# Editing an antibody Fv against a 4Fe-4S ferredoxin-type protein

The starting design is an antibody Fv that sits across loops and short helices of its target, a 4Fe-4S ferredoxin-type domain-containing protein. Every structure and binding outcome here is computed, not measured.

The target: MAIIITDECINCGACEPECPNTAIYEGGVEWSYEEGTEVEGDFQLHNGKTANAGLMNEPVSDDFYFIVSDKCTECVGFHEEPQCAAVCPVDCCLPDPEHVETEATLLQKKAIMHPSEE

The starting design: VH: QVQLQQSGPRLVRPSQTLSLTCAISGDSVNSKTAIWSWIRQSPSRGLEWLGRTLYSKVWYDDYAVSVKSRITVNPDTSRNQFTLQLNSVTPEDTALYYCARIVFYDGDPSQVFGYWGQGTLVTVSS VL: QSALTQPASVSGSPGQSITISCTGTSSDVRNLKYVSWYQQHPDKAPKVLLYEVSKRPSGVSSRFSGSKSGNTASLTISGLQAEDQADYHCSSYARGRTHVFGGGTKLTVL

A model of the two together, with the target as the first chain:
Amino acid sequence: MAIIITDECINCGACEPECPNTAIYEGGVEWSYEEGTEVEGDFQLHNGKTANAGLMNEPVSDDFYFIVSDKCTECVGFHEEPQCAAVCPVDCCLPDPEHVETEATLLQKKAIMHPSEE
Amino acid sequence: QVQLQQSGPRLVRPSQTLSLTCAISGDSVNSKTAIWSWIRQSPSRGLEWLGRTLYSKVWYDDYAVSVKSRITVNPDTSRNQFTLQLNSVTPEDTALYYCARIVFYDGDPSQVFGYWGQGTLVTVSS
Amino acid sequence: QSALTQPASVSGSPGQSITISCTGTSSDVRNLKYVSWYQQHPDKAPKVLLYEVSKRPSGVSSRFSGSKSGNTASLTISGLQAEDQADYHCSSYARGRTHVFGGGTKLTVL
């Protein structure tokens, strides 16, 4: 299950450096797949869709830190629990019910973003 | 009630390091949601935010771009305080220095400077 | 130059209303959603008056109100009193987990 940041976020920024995939961004910041990952050029996401690693995408939130669900592995393969949730002082980093994913899918996402770590 | 008590020298020579201490009572420097900041004030520039530190499993620091190459904010849990270290000072660093704590009001993410130290006027002069 | 611009001074007579502006001047502070206002009397630390543009902490008089239009936030003081003579500062959250303050406004009550 991907992690989502709720509107209870206090914008402290503690979660951002804890993400192994650079999936967490300050509100209003454009993001890309290549940031914090090994993907380059055109590549396939875990769901088979083609994406471009260098393309800057619109922010998911203007007001709060946000998590890019396609870059979120819930820290599976890195840590025993999501590190953003572990450090959040207000517990606003929660499982996203809109993105329920199996451990196998989460490991596939890790392998796509970090092939050298396989 | 949170109280912030400042200490440190009032005169520093150019090129030296300015070092100030903010002692905390009524809270812990590593308490959850506490964000500890340094702010200075001069007649020509008004209030100027310098940097902050907070604890969540580890320490996180952020600094104003104008001082980022010269500043460090150091927490000390054993003494329940945090310090400002500003290297290579010039007369432009002459200011009234404040430490402050961010507070959050009911369900609102605004970072508000709710507690302030008494201020320390630091003069940088030969 | 500050990324938030305030008038250097304003004045008013007891009982009048005055308004102090705070205008964002860079892309890093264009969103004034989290504007705070502080009152500072001589030789004292600033004290919060408003946060999130218009919200008042407990104990702050309803004579202090705030608003925003575009890149300008405003503090309005109604029913001016002699003790309102002070410096007033706006602040905003800025990108990179930083903060900026306006240059400050000296209010004189005549």

Numbering is sequential along each chain and follows no antibody scheme.

In VH, CDR-H2 lies against target C12, A14, P17, E18 and V87, while CDR-H1 meets P89 and CDR-H3 covers I10, N11 and F64. VL reaches the target's acidic E16, E26 and D63. This design is the first baseline, and any mutant that beats the baseline replaces it.

## R to N at VL position 95

What does R to N at VL position 95 do to the bound state? It is predicted to destabilise it.

In CDR-L3, R95 only brushes the target stretch from E26 to V29, yet the mutant has no reliable pose. Arginine's charge may suit this acidic neighbourhood even without a close contact.

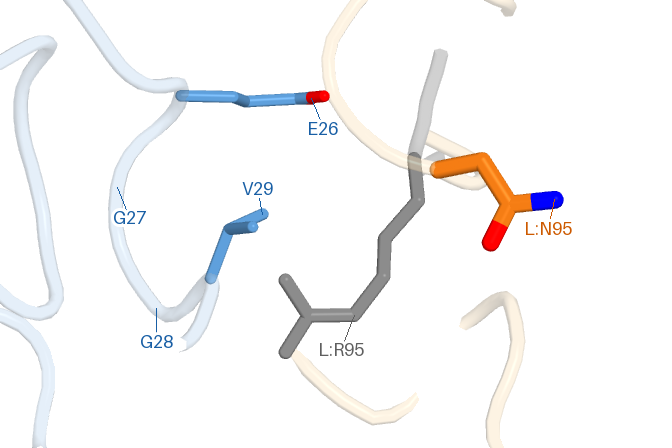
R to N at VL position 95, overlaid on the baseline pose, with the old side chain gray, the new one orange and target E26 to V29 blue. The close-ups each come from a single predicted structure, whose polar contacts are dashed; the discussion ignores those that don't recur across predictions.

## Y to N at VH position 60

Would swapping the baseline for Y to N at VH position 60 give a better binder? No, the prediction is a setback.

Y60 in CDR-H2 rests on target A14 and P17 and hydrogen-bonds to E18 and the A14 backbone. With asparagine, the Fv cannot be placed confidently. A short amide probably cannot reach the same partners or replace the ring's surface.

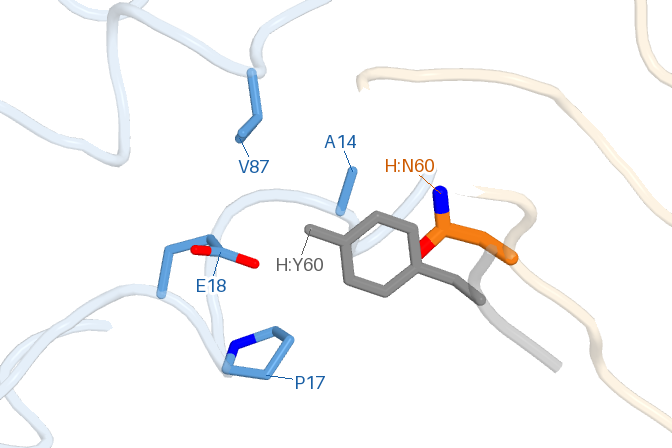
Y to N at VH position 60, beside target A14, P17, E18 and V87.

## Y to I at VH position 60

Is Y to I at VH position 60 better, worse or a tie? Worse, as modelled.

Isoleucine offers a hydrophobic surface for target A14 and P17, but its side chain cannot hydrogen-bond as tyrosine's does. The pose again becomes uncertain, suggesting that hydrophobicity alone is not enough.

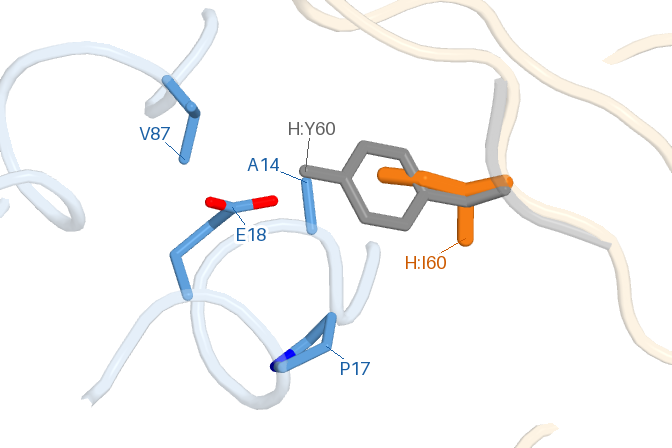
Y to I at VH position 60, overlaid on the baseline pose near target A14, P17 and E18.

## T to W at VH position 33

Should we expect T to W at VH position 33 to improve the binder? No, expect a decline.

T33 in CDR-H1 grazes target I10, P89 and V90. Although these neighbours are hydrophobic, tryptophan yields no dependable pose. Its double ring may be too large for the space.

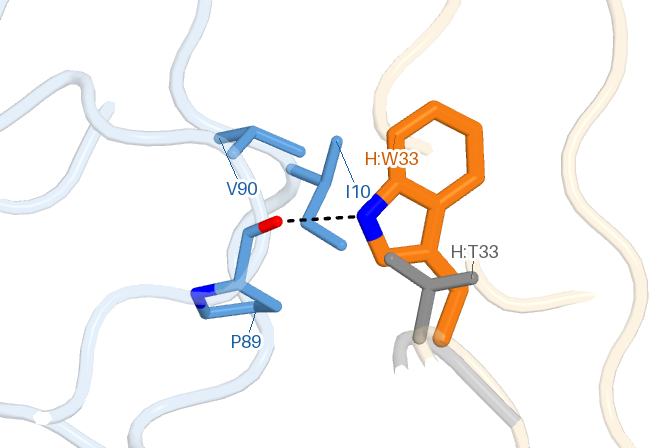
T to W at VH position 33, with target I10, P89 and V90.

## R to M at VH position 52

Does R to M at VH position 52 make a tighter or a looser binder? Looser, by prediction.

R52 in CDR-H2 hydrogen-bonds to the backbone of target C12. Methionine is also long and flexible but has no donor in its side chain, which may be why no convincing pose emerges.

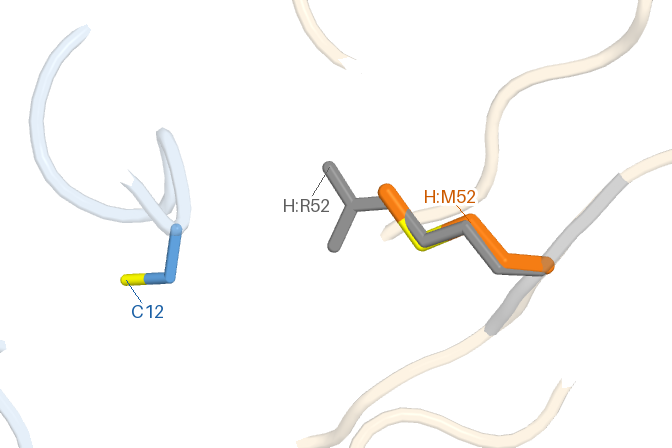
R to M at VH position 52, overlaid on the baseline pose next to target C12.

## R to S at VL position 95

How does R to S at VL position 95 alter recognition of the target? Predicted recognition worsens.

Arginine's light contact with target E26 to V29 again gives way to an uncertain pose. Serine and asparagine are both shorter and neutral, so either reach or charge could be what they lack.

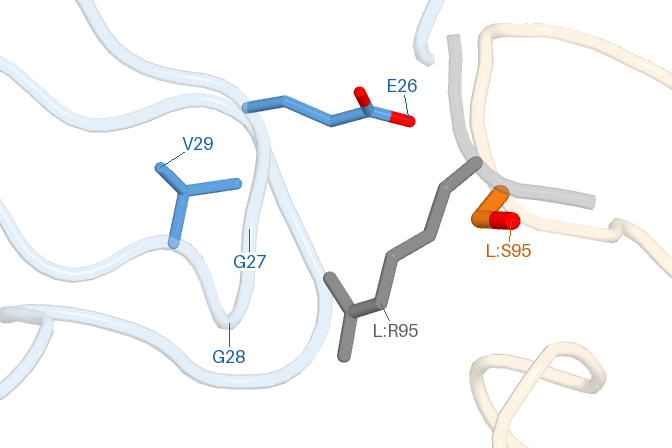
R to S at VL position 95, alongside target E26, G27, G28 and V29.

## Q to W at VH position 111

How does the bound state respond to Q to W at VH position 111? It is computed to be less stable.

Q111 in CDR-H3 hydrogen-bonds to the backbone of target N11. With tryptophan, the Fv's placement is unclear. A rigid ring probably cannot approach that loop as a slim amide does.

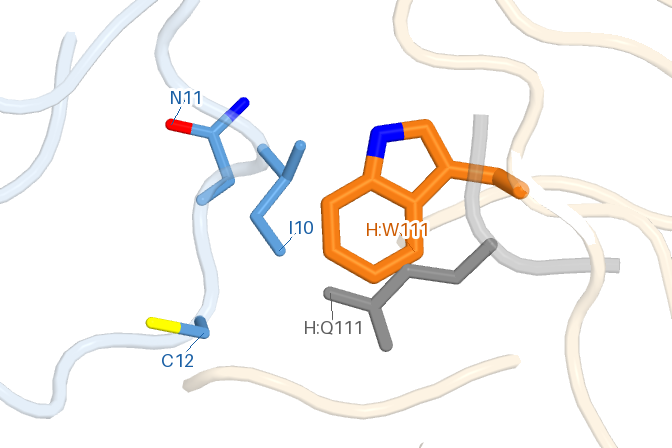
Q to W at VH position 111, near target I10, N11 and C12.

## K to V at VH position 57

Would trading the baseline for K to V at VH position 57 be an improvement? Yes, a large predicted one, and this mutant becomes the baseline.

This CDR-H2 residue lies against target V87 both before and after the edit, so the partner alone does not explain the gain. Plausibly, compact valine matches that hydrophobic spot without having to immobilise a long, charged side chain.

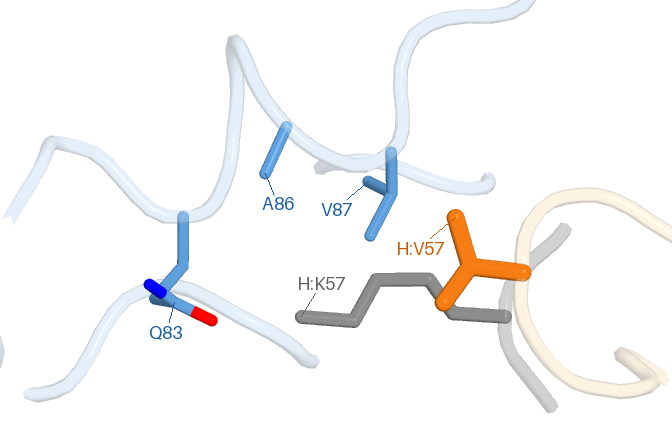
K to V at VH position 57, with target Q83, A86 and V87.

## T to G at VH position 33

Does T to G at VH position 33 come out better, worse or tied? Better in the prediction, so it joins VH V57 in the baseline.

With VH V57 in place, T33 presses against target I10. Glycine merely skims target P89, and VL R95 loses a hydrogen bond to the target G28 backbone. These thinner contacts do not explain the gain. Given tryptophan's result, the loop may benefit from extra room or backbone freedom.

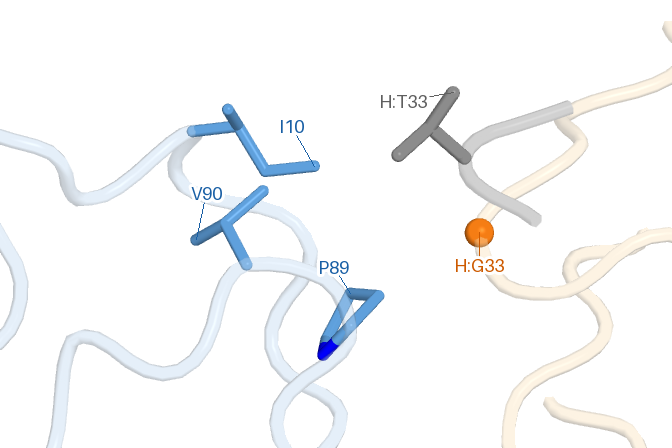
T to G at VH position 33, beside target I10, P89 and V90.

## S to M at VH position 56

If we introduce S to M at VH position 56, should the binder improve? No, expect a steep decline.

S56 in CDR-H2 hydrogen-bonds to the backbone of target V87 and nestles against P89. Methionine removes the hydroxyl and adds length in what is probably a tight space, and no trustworthy pose remains.

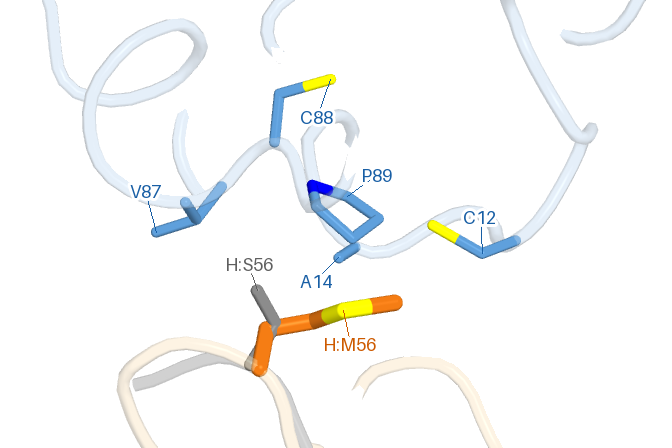
S to M at VH position 56, among target C12, A14, V87, C88 and P89.

## K to L at VH position 32

Is binding tighter or looser with K to L at VH position 32? It is predicted to be looser.

Leucine keeps lysine's contact with target P89 from CDR-H1. Elsewhere, VH Y60 and Q111 gain hydrogen bonds to the target backbone at A14 and N11 respectively, while VL R97 loses its packing against target C12. This mixed exchange gives no clear cause, though losing a positive charge near an acidic target may matter.

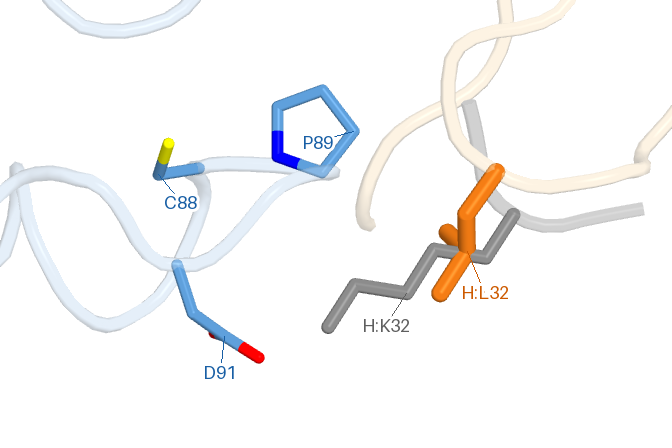
K to L at VH position 32, near target C88, P89 and D91.

## L to T at VH position 54

What happens to recognition with L to T at VH position 54? It worsens sharply in the model.

L54 in CDR-H2 covers target C12. Threonine is shorter and more polar, so it likely leaves that patch poorly covered. The mutant has no well-defined pose.

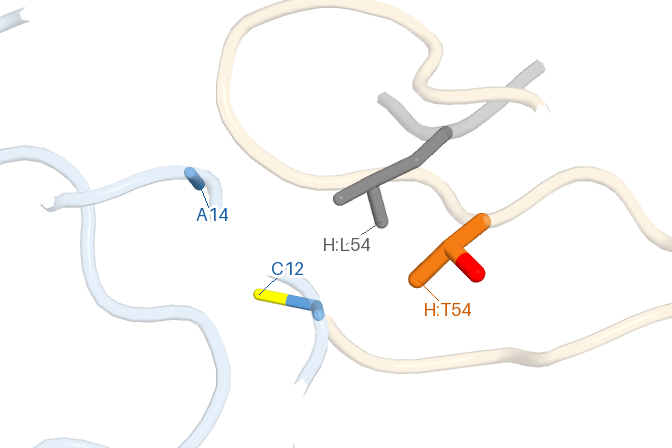
L to T at VH position 54, with target C12 and A14.

## S to I at VH position 56

What is the effect of S to I at VH position 56 on the bound state? It is predicted to be strongly destabilising.

Isoleucine cannot reproduce serine's hydrogen bond to the target V87 backbone, and the pose becomes unreliable. Flexible and branched replacements both fare badly, which points to a need for small size, the hydroxyl or both.

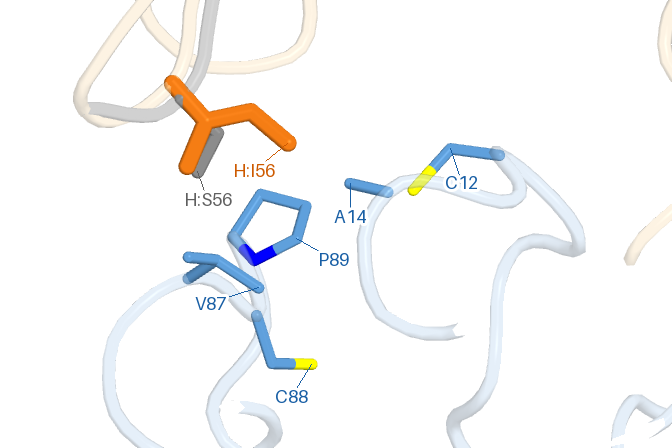
S to I at VH position 56, among target C12, A14, V87, C88 and P89.

## V to R at VH position 58

Would V to R at VH position 58 improve on the baseline? Yes, an improvement is predicted, and the edit is carried forward.

V58 in CDR-H2 has no consistent partner, whereas arginine forms a salt bridge with target E18. VL Y34 also gains a hydrogen bond to target N11. The likely benefit is that a long, positive side chain reaches an acid from a previously unused position.

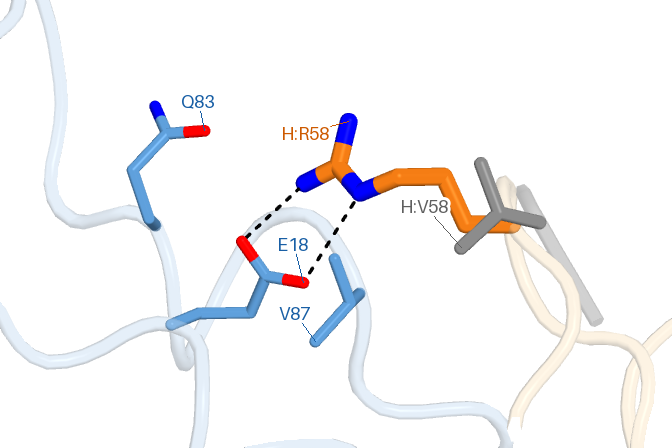
V to R at VH position 58, with target E18, Q83 and V87.

## Y to G at VH position 60

Better, worse or a tie for Y to G at VH position 60? Far worse, by prediction.

In this baseline, Y60 lies across target A14, P17 and E18 and hydrogen-bonds to E18. Glycine keeps none of this. VH S56 picks up packing against target V87, while VL Y93 loses packing against target N11. Together with asparagine and isoleucine, the result suggests that the site needs tyrosine's combination of broad ring and polar tip.

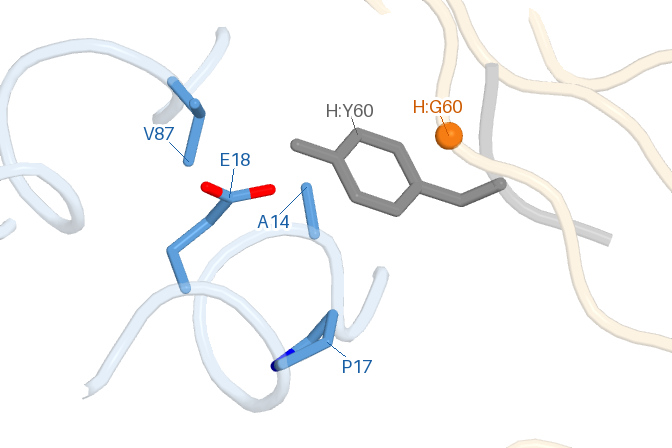
Y to G at VH position 60, beside target A14, P17, E18 and V87.

## The best design

The best design carries three VH edits: K to V at position 57, T to G at position 33 and V to R at position 58. It is predicted to be far better than the start, with a confidently modelled interface.

Its sequence: VH: QVQLQQSGPRLVRPSQTLSLTCAISGDSVNSKGAIWSWIRQSPSRGLEWLGRTLYSVRWYDDYAVSVKSRITVNPDTSRNQFTLQLNSVTPEDTALYYCARIVFYDGDPSQVFGYWGQGTLVTVSS VL: QSALTQPASVSGSPGQSITISCTGTSSDVRNLKYVSWYQQHPDKAPKVLLYEVSKRPSGVSSRFSGSKSGNTASLTISGLQAEDQADYHCSSYARGRTHVFGGGTKLTVL

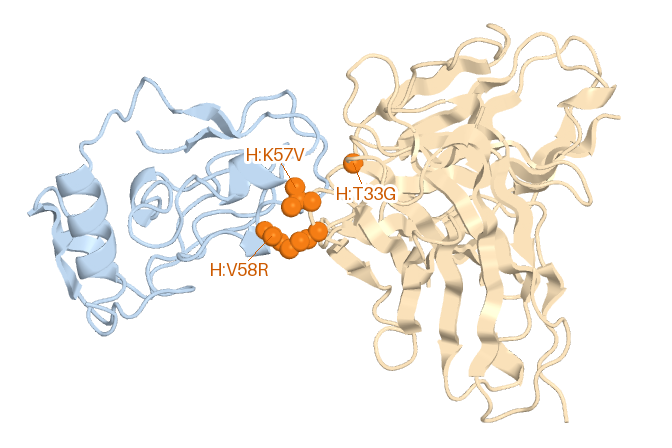
The final complex, with the target pale blue, the binder pale orange and the edits at VH positions 33, 57 and 58 as orange spheres.

## What this target wants

The predictions favour an interface built around CDR-H2. In VH, that means tyrosine at 60 across target A14, P17 and E18, leucine at 54 on target C12, and a compact hydrophobic residue at 57 on target V87. They also favour keeping VH R52, S56 and Q111, which hydrogen-bond to the target backbone. VH F104 and P109 cover target I10, though neither is varied here.

Around this core, positive charge appears welcome. In the final model, VH K32 and R58 pair with target D91 and E18, while the untested VL R30, K33 and R97 pair with target E26, D63 and E16.

The predictions argue against bulk at VH 33, 56 and 111, against shrinking VH 54 or 60, and against neutral replacements for VH K32, VH R52 or VL R95, even where the visible contact is slight.